Substitutions in a nanobody against SAR1A

A phenylalanine on a target helix sat in the middle of the binding site, with a strand to one side and a tyrosine to the other. The target was the plant GTP-binding protein SAR1A, from Pentapetalae, and the binder was a nanobody. All structures and binding outcomes here were predictions, with no experimental measurements behind them.

Target sequence: MKVDAVVYLVDSCDKERFAESKKELDALLSDEALTNVPFLILGNKIDISYAASEDKLRYSLGLTNFTTGKGKVNLADSNVRPLEVFMCSIVRKMGYGDGFKWLSQYIK

Starting nanobody: QVQLQESGGGLVQAGGSLRLSCVASGRISSDPPTVWFRQAPGKERKFVAAIFEGSTDYAESVKGRFTISRDNAKNTVHLQMNSLKPEDTAVYYCHSILSKDGMFYWGKGTQVTVSS

Predicted complex (target, then binder):
Amino acid sequence: MKVDAVVYLVDSCDKERFAESKKELDALLSDEALTNVPFLILGNKIDISYAASEDKLRYSLGLTNFTTGKGKVNLADSNVRPLEVFMCSIVRKMGYGDGFKWLSQYIK
Amino acid sequence: QVQLQESGGGLVQAGGSLRLSCVASGRISSDPPTVWFRQAPGKERKFVAAIFEGSTDYAESVKGRFTISRDNAKNTVHLQMNSLKPEDTAVYYCHSILSKDGMFYWGKGTQVTVSS
Repeated sequence: MKVDAVVYLVDSCDKERFAESKKELDALLSDEALTNVPFLILGNKIDISYAASEDKLRYSLGLTNFTTGKGKVNLADSNVRPLEVFMCSIVRKMGYGDGFKWLSQYIK
Repeated sequence: QVQLQESGGGLVQAGGSLRLSCVASGRISSDPPTVWFRQAPGKERKFVAAIFEGSTDYAESVKGRFTISRDNAKNTVHLQMNSLKPEDTAVYYCHSILSKDGMFYWGKGTQVTVSS
């Protein structure tokens, strides 16, 4: 396996597709090859006023109880893979850098 | 199948410069997100810099000294490293998101050694 992390990009404005995104993400989360692989979910298009909030996206993707904290978090004593949601705008060049910085603490 | 190859590492004196390259081959989208990490011996990998559709971001320890850029004509991402310090010594890896499923692909790394 040469996969070091999963970065899943979601259009936060396309709420009609959230169910499809959840289905795709659930399939990745249940893949045995990815059991110990950190997940970064990027909610894109926060520059648009009707984009879903972070909390709404977390809820819609079934992640409310799955995220592990955006700070420096010690997961050594838990059986929980690192997973977090960061909101971003690719067009406005905002937010995704913080997500990658968070991710780097878990890449071996 | 997609492959990533880092190059441009080497031995350099403190204060010197190196230019690293990350070349993607195979079927890739234009302008994929690309991230440089580095790993010193016995340490965890650390974020260095990212480029995402022309937007750039840097670890605080390299701001002002390193510049990430993309050459779309050659499917290459560069990391220009100036004012190098011994603490920059590490294996440097590029990673890129090269598919719809969001999988991060790993290069083999290129060694950078900065002597005092």

Numbering ran sequentially along each chain, without an antibody scheme. The binder's V35 and F47 lay against that phenylalanine, target F100. Its CDR2 loop met target I90 and Y96, while CDR3 paired with the target strand around A5 and V7.

The first design carried S55L, replacing a CDR2 serine that touched target K93 and hydrogen-bonded to Y96. The predicted verdict was a loss, so the start remained the running best. The variant could not be placed reliably, but leucine lacks a hydroxyl and presumably forfeited that bond.

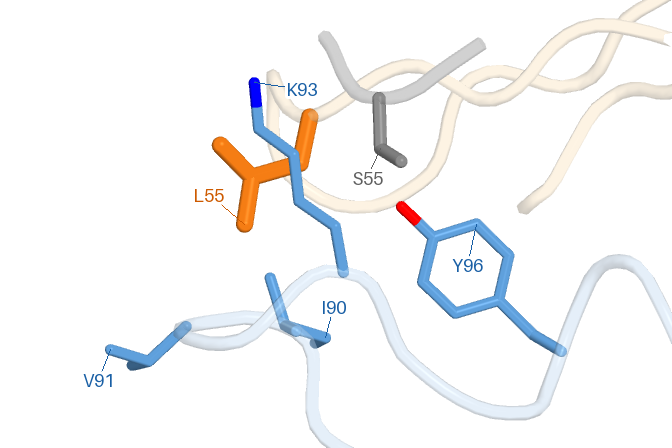
Binder S55L beside target I90, K93 and Y96, with the old side chain gray, the new one orange and target residues blue. The close-ups each come from a single predicted structure, whose polar contacts are dashed; the text counts only contacts that most of the models share.

Y58T changed a CDR2 tyrosine that only grazed target K101. When it was introduced, the modelled complex was about as tight as before, and the substitution was not kept. Threonine made no lasting target contact, suggesting that this position contributed little.

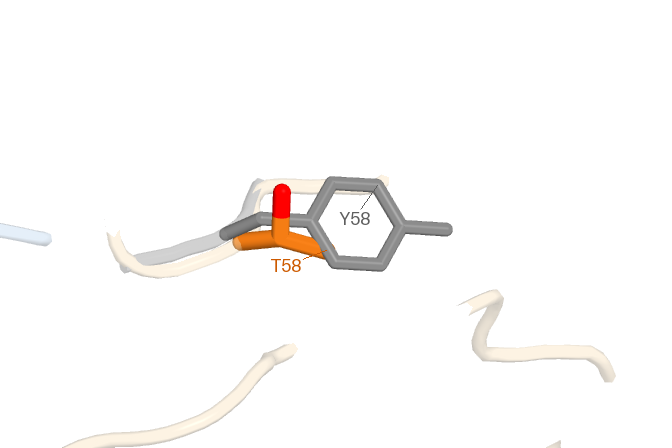
Binder Y58T, with the old binder laid onto the new pose and no target residue close enough to draw.

V35I+H95K altered the CDR1 valine on target F100 and a CDR3 histidine against target D4. With both in place, the binder was predicted to bind more loosely than the running best. No dependable structure emerged. Lysine might have been expected to suit an aspartate, but either longer side chain could have fitted poorly.

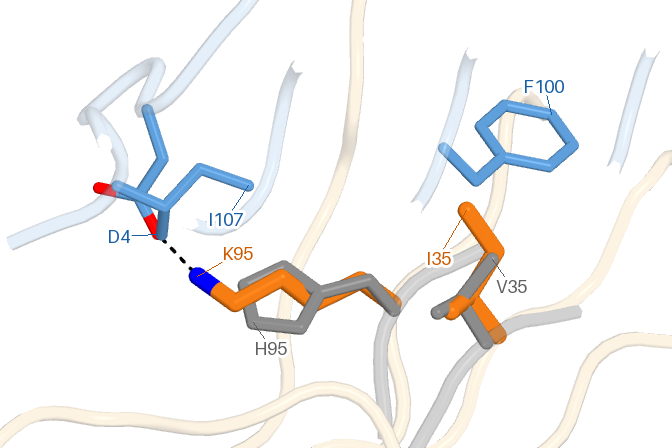
Binder V35I+H95K with target D4, F100 and I107.

S55R+D57E replaced the serine bonded to target Y96 and a CDR2 aspartate resting on target G97. The computed verdict was a loss. The binding geometry was uncertain; two longer, charged side chains may have been hard to accommodate, though their effects could not be separated.

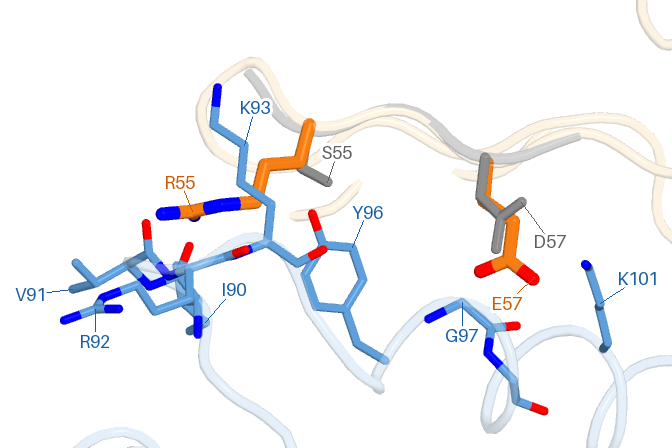
Binder S55R+D57E laid onto the earlier design's pose, near target I90, K93, Y96 and G97.

M103R+Y105I changed two CDR3 residues: a methionine lying against target V3 and L34, and a tyrosine with no steady partner. When the pair was introduced, the predicted complex was tighter, and this design became the running best. Binder R103 formed a salt bridge with target D31, and I105 met target M1. Elsewhere, binder F52 reached target F100, while binder F47 and E53 lost touch with target K101 and I90, respectively. The charge pairing, the new hydrophobic contacts or both could have supplied the gain.

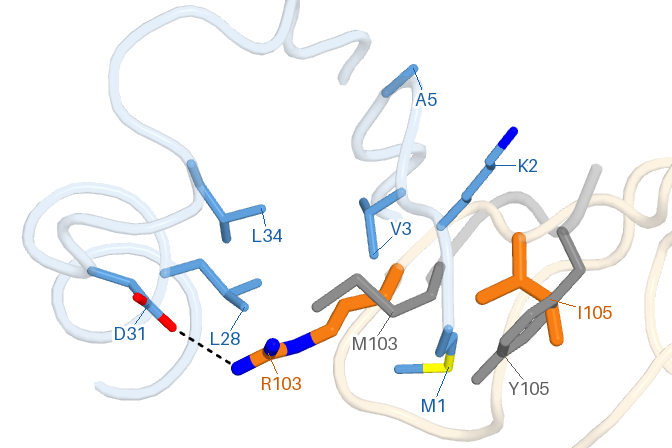
Binder M103R+Y105I with target M1, V3, D31 and L34.

Next came S55F+F104I. Binder S55 now hydrogen-bonded to the target's I90 backbone as well as Y96. In CDR3, F104 made backbone hydrogen bonds with target D4 and A5 and nestled among A5, V7, F100 and L103. With these substitutions, the binder was expected to bind far more loosely. Its placement was unresolved. Losing the serine's bonds, or putting a branched isoleucine into the hydrophobic patch, might have been responsible.

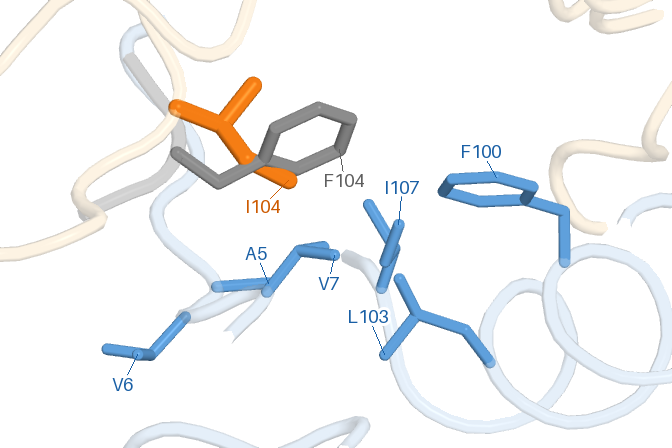
Binder F104I among target A5, V7, F100 and L103.

V35F put an aromatic ring in place of the binder valine touching target F100. The predicted verdict was a large loss. No trustworthy pose was found, and the likeliest reading was that the space against F100 could not take a second ring.

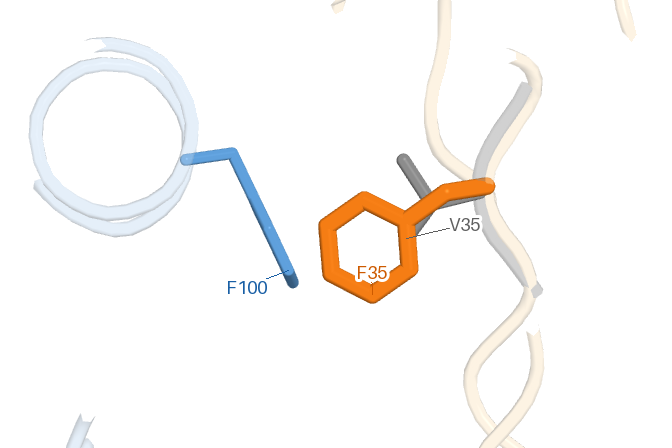
Binder V35F laid onto the earlier design's pose, beside target F100.

S55G removed the binder side chain lying between target I90 and Y96. When it was introduced, the computed complex was weaker, with no well-defined arrangement. Glycine could hardly have crowded the site, so lost hydrogen bonding or a floppier loop seemed the better explanation.

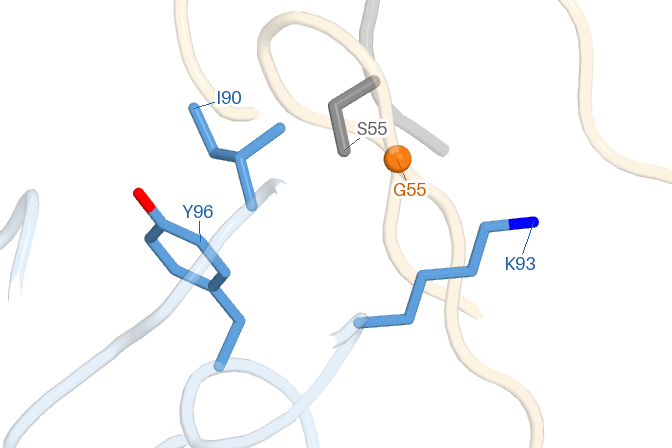
Binder S55G near target I90, K93 and Y96.

F104M exchanged the CDR3 ring on target A5, V7, F100 and L103 for a flexible hydrophobic chain. Once it was made, the binder was predicted to bind more tightly, and F104M joined M103R+Y105I in the running best. Methionine kept the backbone bonds and lay against target A5, L103 and I107. Binder E44 gained a salt bridge to target K72, while binder R45 lost one to target D4. A pliable chain may have let the whole interface settle more comfortably.

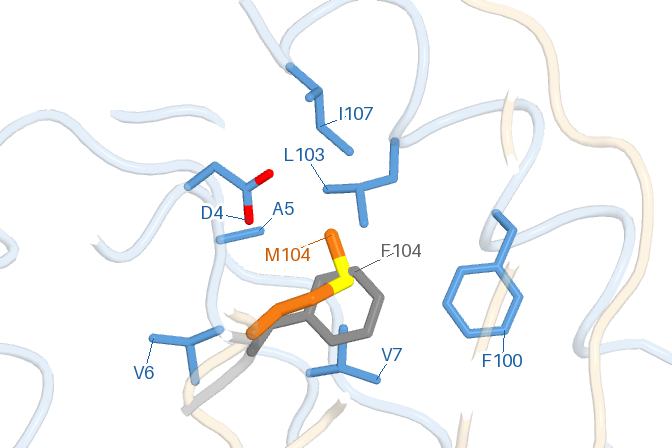
Binder F104M with target A5, V7, F100, L103 and I107.

S55T added a methyl group to the serine that bonded to target Y96 and the I90 backbone. The modelled verdict was a loss. Threonine kept the Y96 bond and touched target I90 and K93, but the backbone bond disappeared. The extra methyl probably kept the hydroxyl from serving both partners.

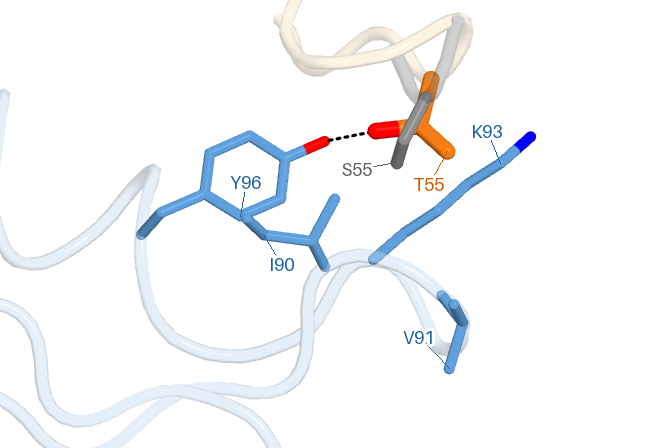
Binder S55T beside target I90, K93 and Y96.

D57Q+R103W replaced the binder aspartate, by then against target Y96, and the arginine, which now lay along target V3 and L34 while pairing with D31. When both were introduced, the predicted complex was far weaker. Glutamine gained hydrogen bonds to the backbone of target Y96 and G97, and tryptophan retained V3 and L34 but lost the salt bridge. That loss was a plausible cause, although the glutamine could not be cleared of blame.

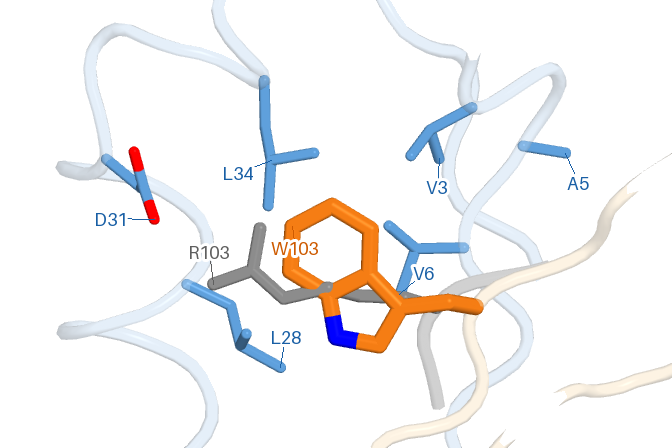
Binder R103W with target V3, D31 and L34.

F52I changed a CDR2 phenylalanine that contacted target L42, I90 and F100. With isoleucine there, the binder was computed to bind far more tightly, and the substitution was carried into the running best. I52 sat against target I90, Y96 and F100, and binder E53 regained its contact with I90. The smaller, still hydrophobic side chain apparently let CDR2 seat better.

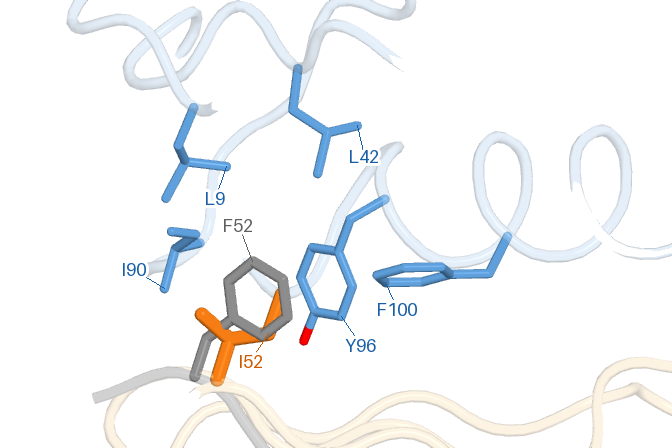
Binder F52I among target L42, I90, Y96 and F100.

M104F restored the original ring where the binder's methionine touched target A5, L103 and I107. The predicted verdict was a loss, so methionine stayed. Phenylalanine kept those contacts and added target V7, while binder Q1 left target M1. The local contacts did not explain the result, but it agreed with the earlier preference for methionine.

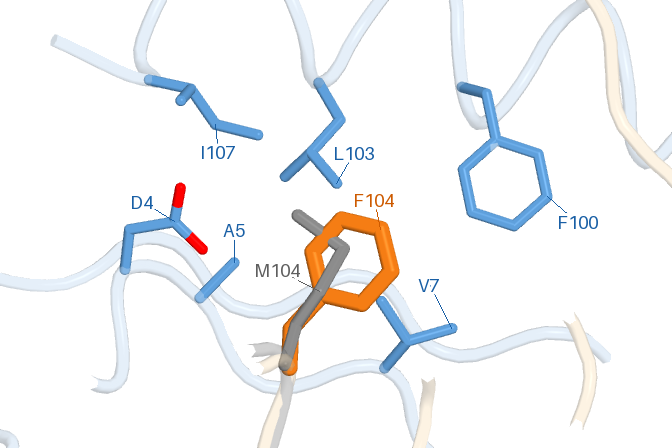
Binder M104F with target A5, V7, L103 and I107.

V35I+G102L enlarged both the valine on target F100 and a CDR3 glycine whose backbone bonded to that of target V7. When they were introduced, the modelled complex was far weaker. Both contacts survived and leucine reached target Y8, though binder Q1 again left M1. Crowding at F100 or strain from replacing glycine was possible. V35I had now appeared in two losing pairs, but never alone.

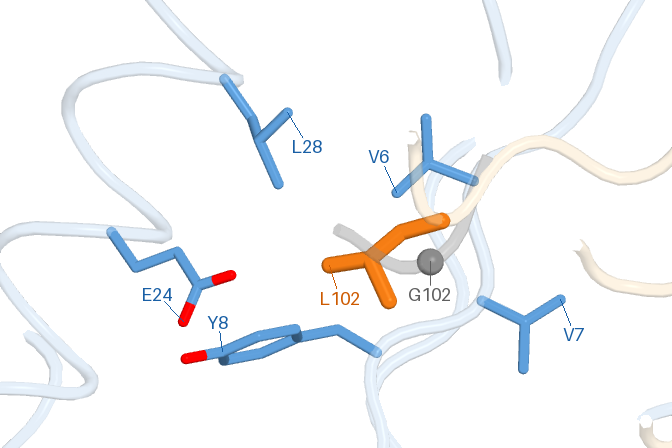
Binder G102L near target V7, Y8 and L28.

R103I replaced the binder arginine that spanned target V3, L34 and D31. With this change, the binder was expected to hold the target more loosely. Isoleucine kept only V3, and binder Q1 lost target M1. This single substitution supported the idea that arginine's reach and positive charge mattered in their own right.

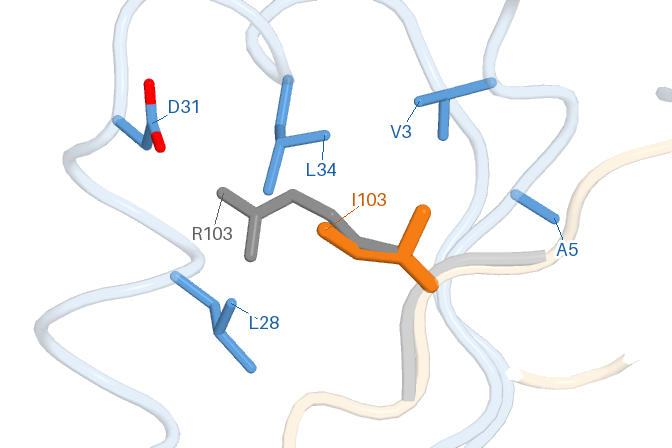
Binder R103I beside target V3, D31 and L34.

V35G stripped away the CDR1 side chain resting on target F100. The computed verdict was a large loss. Glycine made no stable target contact, and the interface shifted: new backbone hydrogen bonds appeared, but the salt bridge from binder E44 to target K72 was among the contacts lost. Taken with V35F, this suggested a space that needed filling but had little room to spare.

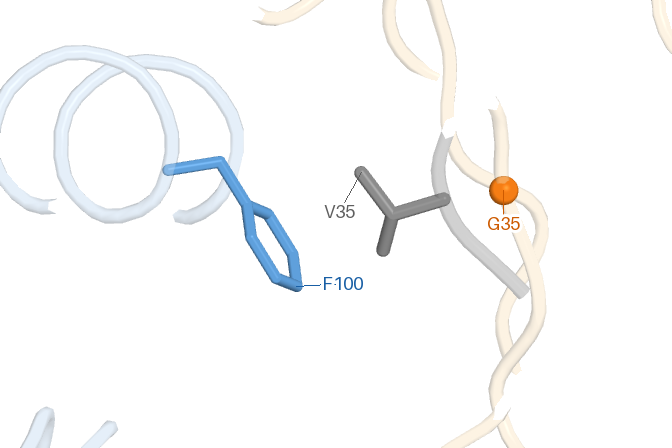
Binder V35G beside target F100.

T56G+D57T changed two CDR2 residues at target Y96, the threonine engaging it through a backbone hydrogen bond and the aspartate leaning on it. When the pair was introduced, the predicted complex was weaker, and the running best stood. Binder T57 still met Y96, but G56 only brushed target K93 and Y96. Binder S55 gained a backbone bond to Y96, while binder A50 lost contact with it. A loosened loop was one possible cause, with neither substitution isolated.

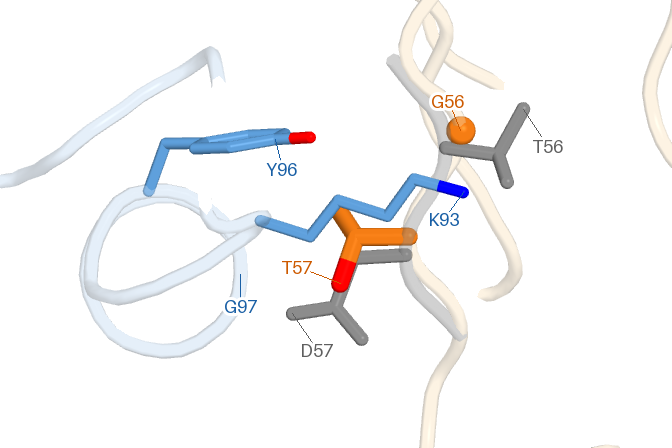
Binder T56G+D57T with target K93, Y96 and G97.

The best design overall was F52I+M103R+F104M+Y105I, which had a confidently modelled interface and was predicted to bind far better than the start.

Final nanobody: QVQLQESGGGLVQAGGSLRLSCVASGRISSDPPTVWFRQAPGKERKFVAAIIEGSTDYAESVKGRFTISRDNAKNTVHLQMNSLKPEDTAVYYCHSILSKDGRMIWGKGTQVTVSS

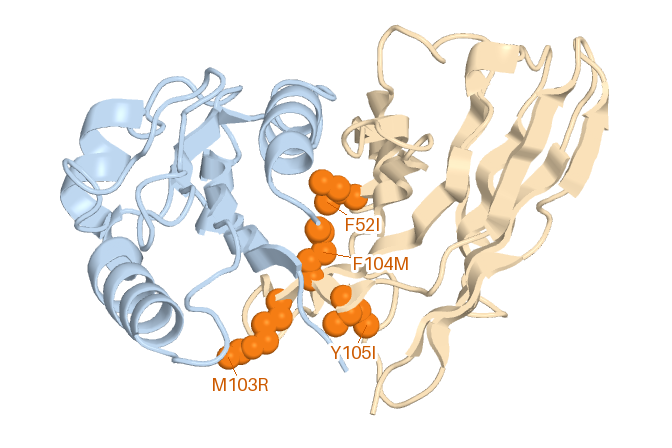
The final complex, with the target pale blue, the binder pale orange and the side chains changed by F52I+M103R+F104M+Y105I as orange spheres.

Around target F100, Y96 and I90, the predictions favored compact hydrophobic side chains: valine at binder position 35 and isoleucine at 52. At binder 55 they favored serine, whose small hydroxyl-bearing side chain reached both Y96 and the I90 backbone. Along the target strand, the favored CDR3 kept its backbone pairing through G102 and M104, with flexible methionine against target L103 and I107 and a long, positive R103 reaching target D31. Binder I105 covered target M1, though its separate value was untested.

The predictions argued against an aromatic ring at binder positions 35, 52 or 104, against glycine at 35, and against giving up S55 or R103. Changes to binder T56, D57, H95 and G102 also fared poorly, but only in pairs, so those warnings were less certain. Throughout, added contacts did not guarantee a predicted gain, and side chains sized to their space seemed to matter more.